# Side-chain swaps in a nanobody against a BrnT family toxin

A tyrosine on a loop of the target, a bacterial BrnT family toxin, marks the site examined here. Around it lie aromatic and aliphatic side chains and several acidic residues, which the starting nanobody (VHH) meets largely through its CDR2 loop. All structures and binding outcomes below are computed predictions, not measurements.

Target sequence: MDIVYSLQGVKFEWNFNKAQINLEKHGVTFEEAAEVFFDPFYQIGDATANNEGREFILGYSLSYRLLLVVVLEKSQRNRIISARPATRQEKKLYEQY

Starting nanobody: QVQLQESGGGSVQAGGSLRLSCVASGSISSLNKMDWYRQAPGKQRELVAGISSRGLTLYGDFVKGRFTISRDNAKNTVYLQMDSLKPEDTAVYYCAAFPRRGDRGNVAYWGHGTQVTVSS

Numbering runs sequentially along each chain and follows no antibody scheme. Every swap is made in the binder, on the running best design, and each variant is compared with that design.

## 1. p.Arg54Tyr

The binder carrying p.Arg54Tyr is predicted to underperform the starting design by a wide margin. In CDR2, Arg54 lies along target Ile44, Gly45 and Asp46 and forms a salt bridge with Glu55. The variant has no reliable docked position, plausibly because neutral tyrosine cannot replace the charge pairing. Arg54 stays.

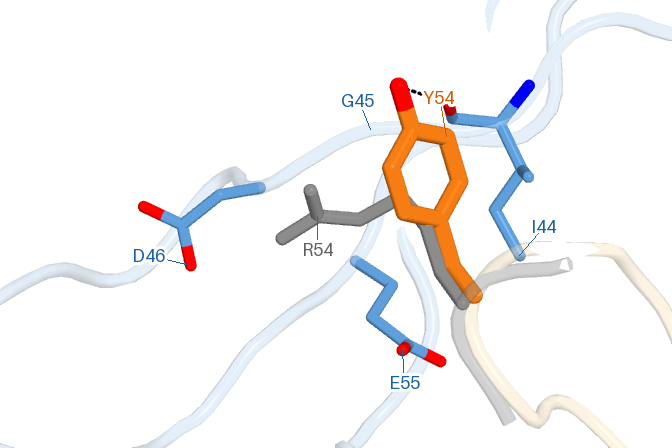
The p.Arg54Tyr swap beside target Ile44, Gly45, Asp46 and Glu55, with the old side chain gray, the new one orange and target residues blue. Throughout, dashed lines are the polar contacts of just the one model drawn; only those that persist from model to model count as bonds in the text.

## 2. p.Ser52Met

The predicted grip of the p.Ser52Met variant tightens greatly. Ser52 in CDR2 touches target Tyr42 and Ile44, whereas methionine also reaches Phe37 and Ile57. Its long, flexible, nonpolar chain appears to fill hydrophobic space that serine leaves open. Binder Asn32 and Ser53 gain backbone hydrogen bonds to target Tyr42, although binder Thr57 stops packing against target Glu73. This variant becomes the running best.

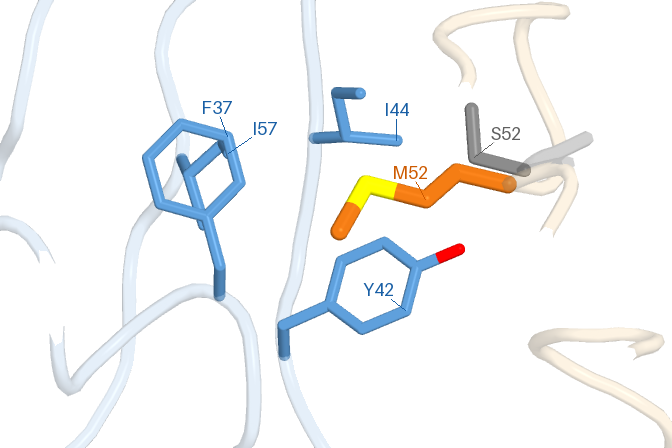
The p.Ser52Met swap with target Phe37, Tyr42, Ile44 and Ile57.

## 3. p.Asn32Trp

The p.Asn32Trp swap may render the binder much less potent than the running best. Asn32 in CDR1 hydrogen-bonds to the target backbone at Pro40 and Tyr42 and rests against Tyr42. Tryptophan only grazes Tyr42, suggesting that a bulky ring cannot stand in for the small amide. Asn32 is retained.

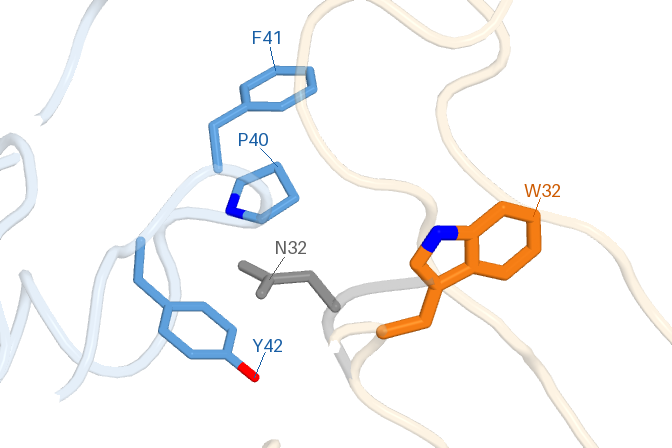
The p.Asn32Trp swap with target Pro40, Phe41 and Tyr42.

## 4. p.Met52Ile

With p.Met52Ile, the binder falls far short of the running best in predicted binding. Methionine contacts target Phe37, Tyr42, Ile44 and Ile57, while the isoleucine variant cannot be placed with confidence. Hydrophobicity alone seems insufficient: isoleucine is shorter and branches near the backbone, which may prevent the same fit. Met52 stays.

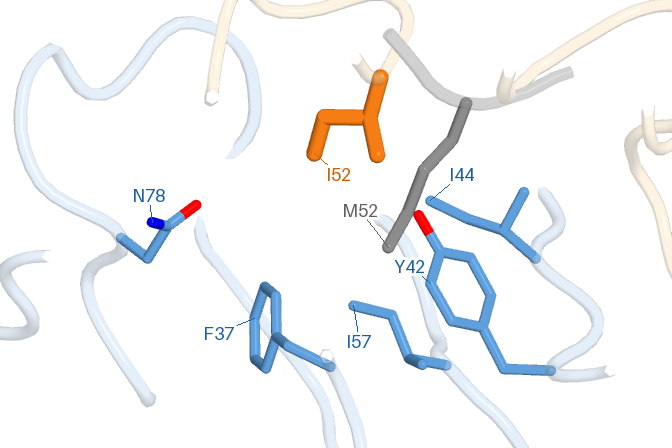
The p.Met52Ile swap with target Phe37, Tyr42, Ile44 and Ile57.

## 5. p.Ser53Tyr

The modelled grip of the p.Ser53Tyr variant loosens sharply. Ser53 in CDR2 bonds to target Tyr42 through its backbone, and with tyrosine no dependable complex emerges. Tyrosine could in principle make that same bond, so its rigid ring may be the obstacle. The swap is dropped.

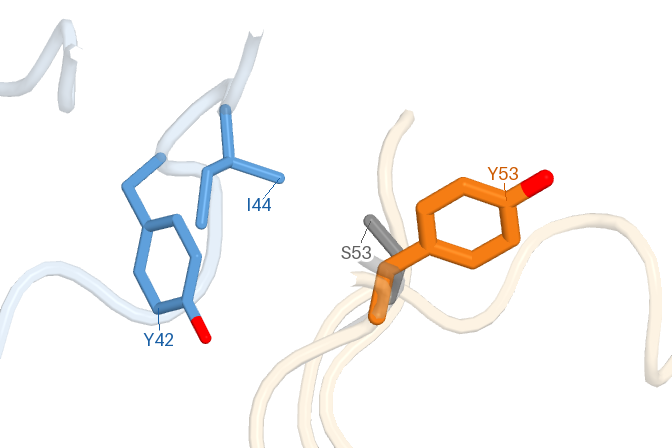
The p.Ser53Tyr swap with target Tyr42 and Ile44.

## 6. p.Leu56Tyr/p.Tyr59Ile

Together, p.Leu56Tyr/p.Tyr59Ile are expected to make the binder far less potent. Both positions are in CDR2: Leu56 sits among target Phe37, Ile44, Ile57, Val71 and Asn78, and Tyr59 rests on target Gln76. The variant's placement is uncertain. Crowding at position 56 or loss of the ring at 59 could be responsible, and this pairing cannot separate them. Neither swap is kept.

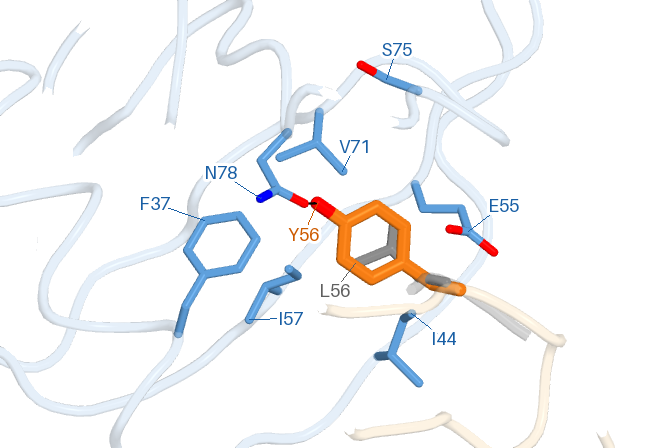
The p.Leu56Tyr swap with target Phe37, Ile44, Ile57, Val71 and Asn78.

## 7. p.Met34Val/p.Ser53Arg

The binder carrying p.Met34Val/p.Ser53Arg is predicted to outperform the running best. Position 34 in CDR1 makes no persistent target contact with either residue. Arg53 keeps the backbone hydrogen bond to target Tyr42 and adds packing against Ile44, while binder Arg100 loses touch with target Tyr97. The new packing is a possible explanation, but this variant alone cannot apportion credit. Both swaps are carried forward.

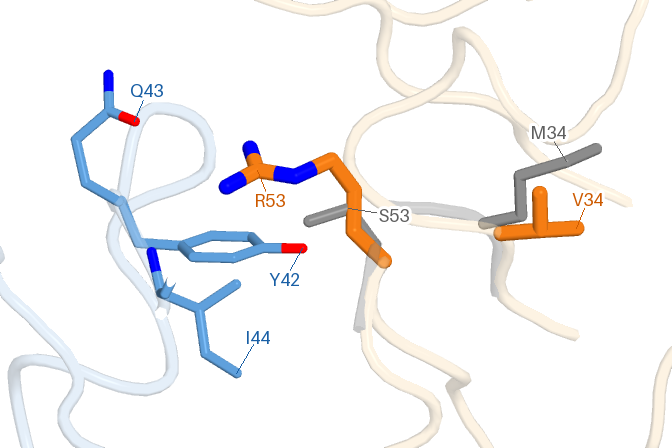
The p.Met34Val/p.Ser53Arg swaps with target Tyr42, Gln43 and Ile44.

## 8. p.Arg54Ser

The predicted grip of the p.Arg54Ser variant weakens greatly. In the running best, Arg54 stretches along target Ile44 and Gly45 and forms salt bridges with both Asp46 and Glu55. Serine has neither the reach nor the charge, which may explain why no credible binding arrangement is found. Arg54 stays.

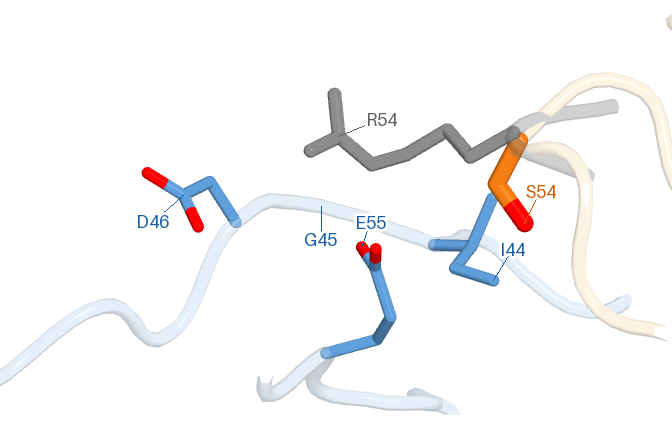
The p.Arg54Ser variant laid onto the earlier design's pose, with target Ile44, Gly45, Asp46 and Glu55.

## 9. p.Phe98Trp

The p.Phe98Trp swap is predicted to render the binder less potent. Phe98 in CDR3 only brushes target Pro40, whereas the larger tryptophan packs against it. The contacts do not explain the decline, and they show that closer packing need not improve a design. Phe98 is retained.

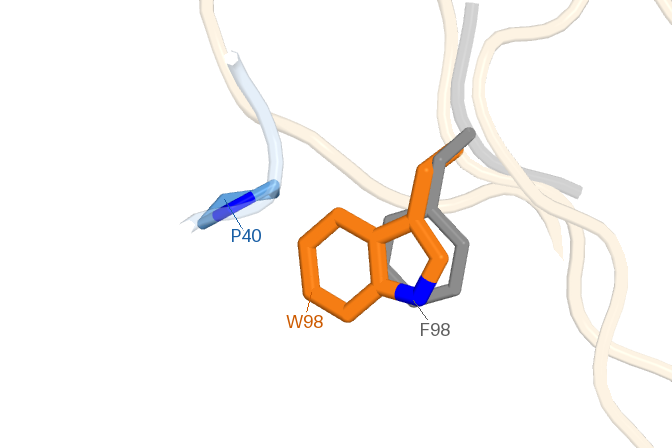
The p.Phe98Trp swap with target Pro40.

## 10. p.Thr57His

With p.Thr57His, the binder surpasses the running best in modelled binding. Thr57 in CDR2 makes backbone hydrogen bonds to target Glu73 and Asn78, and its side chain also bonds to Glu73. Histidine preserves these and packs against Glu73, while framework Gly65 gains a backbone hydrogen bond to target Gln76. The imidazole ring probably helps by adding contact surface without giving up polar pairing. His57 joins the running best.

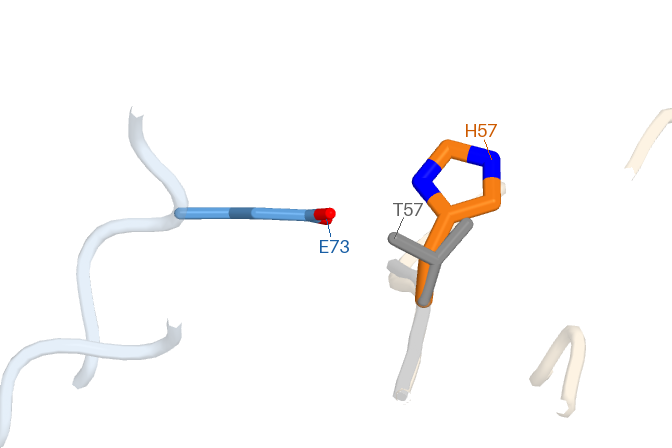
The p.Thr57His swap with target Glu73.

## 11. p.Leu56Phe

The computed grip of the p.Leu56Phe variant loosens. Leucine nestles against target Phe37, Ile44, Ile57 and Val71. Phenylalanine loses Ile57 and instead touches the polar Glu55, Glu73 and Asn78, while binder Leu58 loses target Phe12. The ring seems to fit this hydrophobic patch poorly and to disturb its neighbor. Leu56 stays.

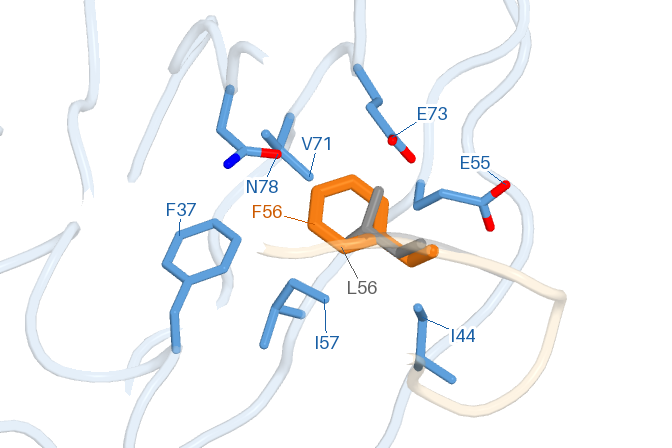
The p.Leu56Phe swap with target Phe37, Ile44, Glu55, Ile57, Val71, Glu73 and Asn78.

## 12. p.Leu56Pro

The p.Leu56Pro swap may leave the binder far less potent. Leucine's packing against target Phe37, Ile44, Ile57 and Val71 gives way to a complex that cannot be modelled reliably. Proline has less reach and constrains the backbone, so it may both vacate the patch and distort CDR2. It is not adopted.

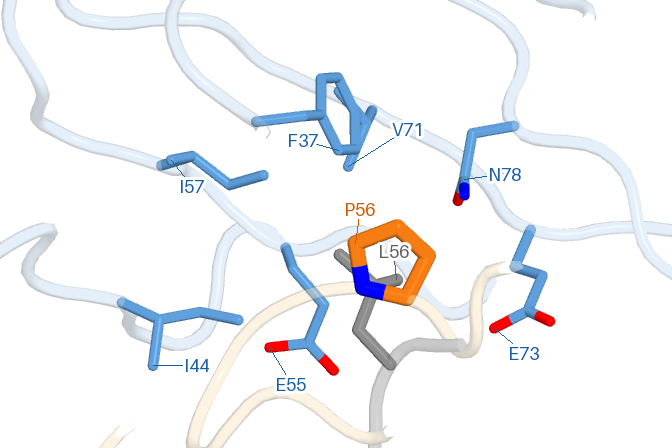
The p.Leu56Pro variant laid onto the earlier design's pose, with target Phe37, Ile44, Ile57 and Val71.

## 13. p.Asn32Tyr

The binder carrying p.Asn32Tyr is predicted to trail the running best by a wide margin. Asparagine bonds to the target backbone at Pro40 and Tyr42, whereas the tyrosine variant finds no convincing position. As with tryptophan, a large ring appears unsuited to this close approach, even with a hydroxyl at its tip. Asn32 stays.

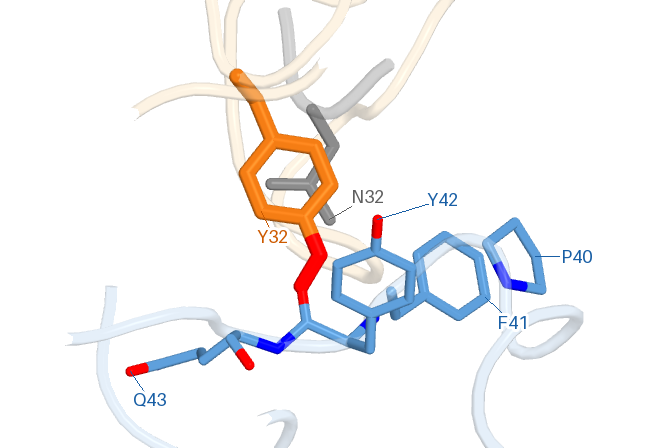
The p.Asn32Tyr swap with target Pro40, Phe41, Tyr42 and Gln43.

## 14. p.Arg53Ser

The predicted grip of the p.Arg53Ser variant slackens greatly. In the running best, Arg53 packs against target Ile44 and also hydrogen-bonds to Gln43. Serine keeps only the backbone bond to Tyr42. Elsewhere, binder Arg54 loses packing with target Glu55 and binder Arg101 loses its bond to target Tyr94. New contacts from binder Met52 and Asn106 evidently do not compensate. Because Val34 is still present, this reversal isolates a contribution from Arg53, which is retained.

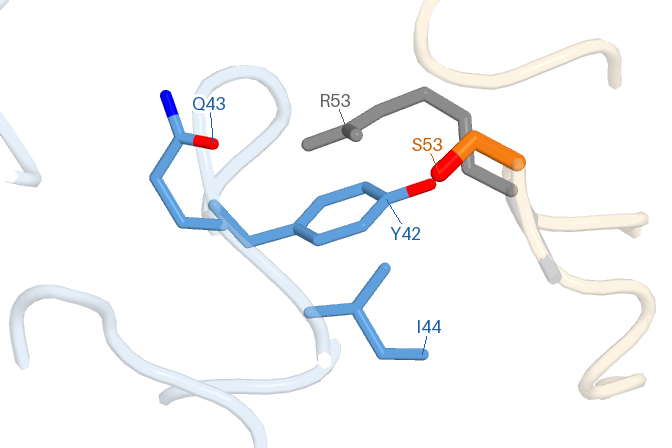
The p.Arg53Ser swap with target Tyr42, Gln43 and Ile44.

## 15. p.Leu58Phe

The p.Leu58Phe swap is expected to make the binder much less potent. Leu58 in CDR2 lies against target Phe12 and Phe37, and with phenylalanine the docking becomes uncertain. Although aromatic rings often pack well together, the space here may be too tight for another. Leu58 stays.

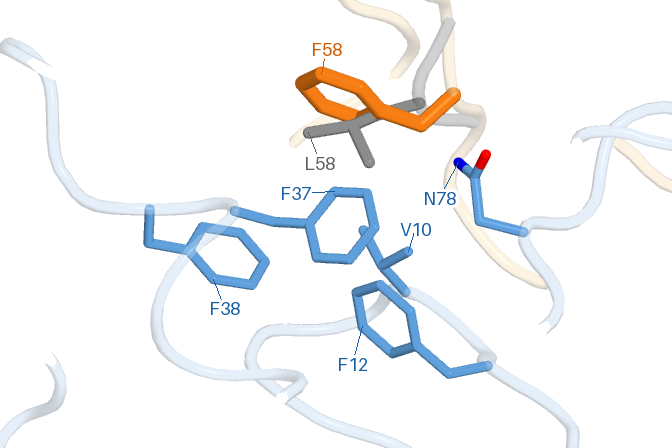
The p.Leu58Phe variant laid onto the earlier design's pose, with target Val10, Phe12, Phe37 and Phe38.

## 16. p.Arg54Trp

With p.Arg54Trp, the binder performs far below the running best in predicted binding. Tryptophan cannot form arginine's salt bridges with target Asp46 and Glu55, and no trustworthy pose results. Tyrosine, serine and tryptophan differ widely in size yet fare alike, pointing to positive charge as the likely requirement. Arg54 is retained.

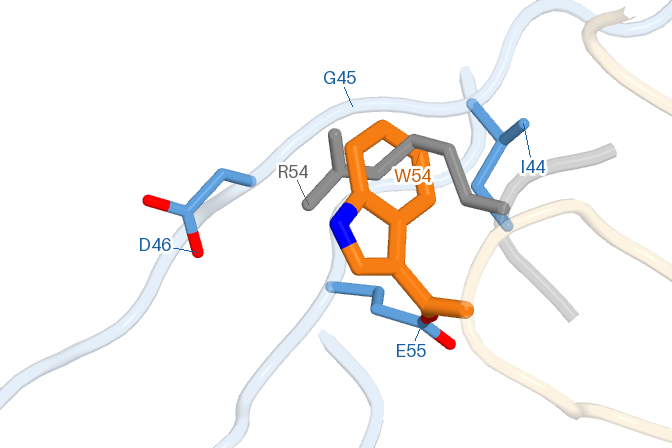
The p.Arg54Trp swap with target Ile44, Gly45, Asp46 and Glu55.

## 17. p.Tyr59Asp

The modelled grip of the p.Tyr59Asp variant loosens sharply. Tyrosine rests on target Gln76, whereas aspartate only skims Gln8, Gly9 and Val10. Binder Leu58 trades target Phe12 for Val10 and Phe38, binder Leu56 loses target Val71, and binder His57 stops packing against target Glu73. These shifts suggest that the tyrosine ring helps hold CDR2 in place. Tyr59 stays.

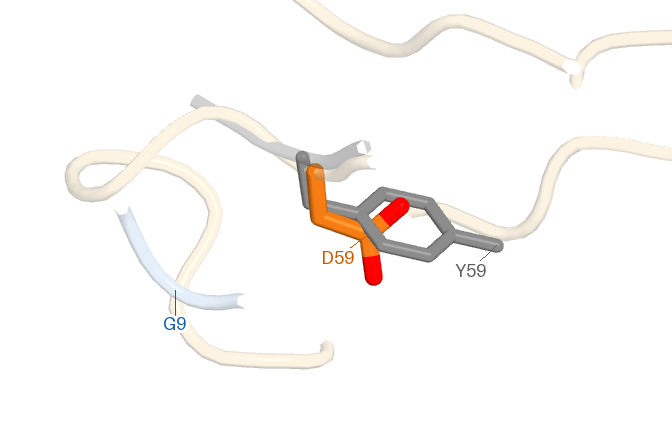
The p.Tyr59Asp swap near target Gly9, with the old binder laid onto the new pose.

## 18. p.His57Lys/p.Arg100Val

Combined, p.His57Lys/p.Arg100Val may render the binder far less potent. Lys57 forms a salt bridge with target Glu73 but lacks histidine's backbone bond to it. In CDR3, Arg100 grazes target Phe41, and valine merely grazes Tyr97. Binder Met52 gains hydrophobic contacts, but binder Arg54 loses its salt bridge with target Asp46, and binder Arg101 loses target Glu95. The decline cannot be assigned to either swap, and neither is kept.

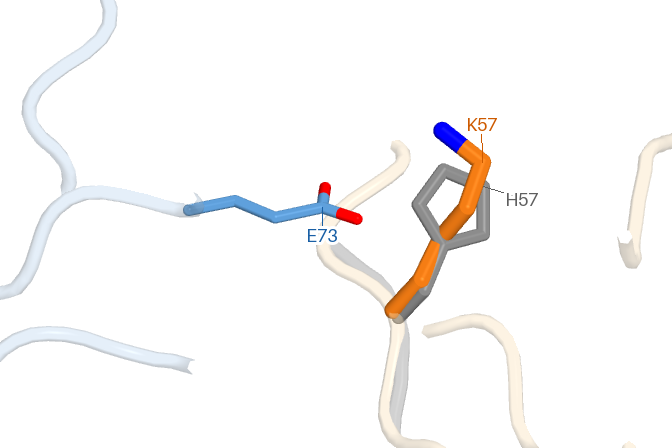
The p.His57Lys swap with target Glu73.

## What the target wants from a binder

The overall best design is variant 10, which carries p.Met34Val/p.Ser52Met/p.Ser53Arg/p.Thr57His. Its modelled interface is confident, and its predicted binding is far better than that of the starting design.

Final nanobody: QVQLQESGGGSVQAGGSLRLSCVASGSISSLNKVDWYRQAPGKQRELVAGIMRRGLHLYGDFVKGRFTISRDNAKNTVYLQMDSLKPEDTAVYYCAAFPRRGDRGNVAYWGHGTQVTVSS

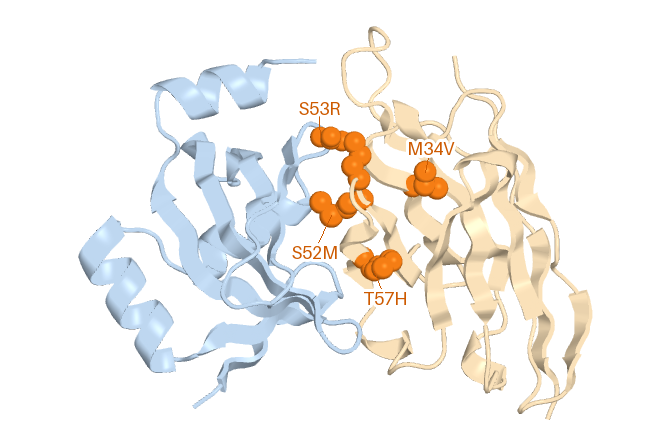
The whole final complex, with the target pale blue, the binder pale orange and the side chains that differ from the start as orange spheres.

The predictions favor an interface carried by CDR2, with flexible aliphatic side chains against the target's hydrophobic surface. Leucine suits binder position 56, against target Phe37, Ile44, Ile57 and Val71, and position 58, against target Phe12 and Phe37. Methionine is preferred at 52, although its contacts vary between models and only that with target Tyr42 persists in the final design.

Around this core, the predictions favor specific polar partners: binder Arg54 for target Asp46 and Glu55, binder Arg53 for target Gln43 and Ile44, and binder His57 for target Glu73. The small amide of binder Asn32 suits the target backbone at Pro40 and Tyr42, and the ring of binder Tyr59 suits target Gln76. Framework Asp61, Gly65 and Phe67 and CDR3 Arg101 and Val107 also touch the target but remain untested, and Val34 has no demonstrated benefit of its own.

The predictions disfavor neutral residues at 54, isoleucine at 52, a return to serine at 52 or 53, proline at 56 and aspartate at 59. They also disfavor the bulky aromatic replacements tried at 32, 53, 54, 56, 58 and 98. At this site, matching shape and charge appears to count for more than adding bulk.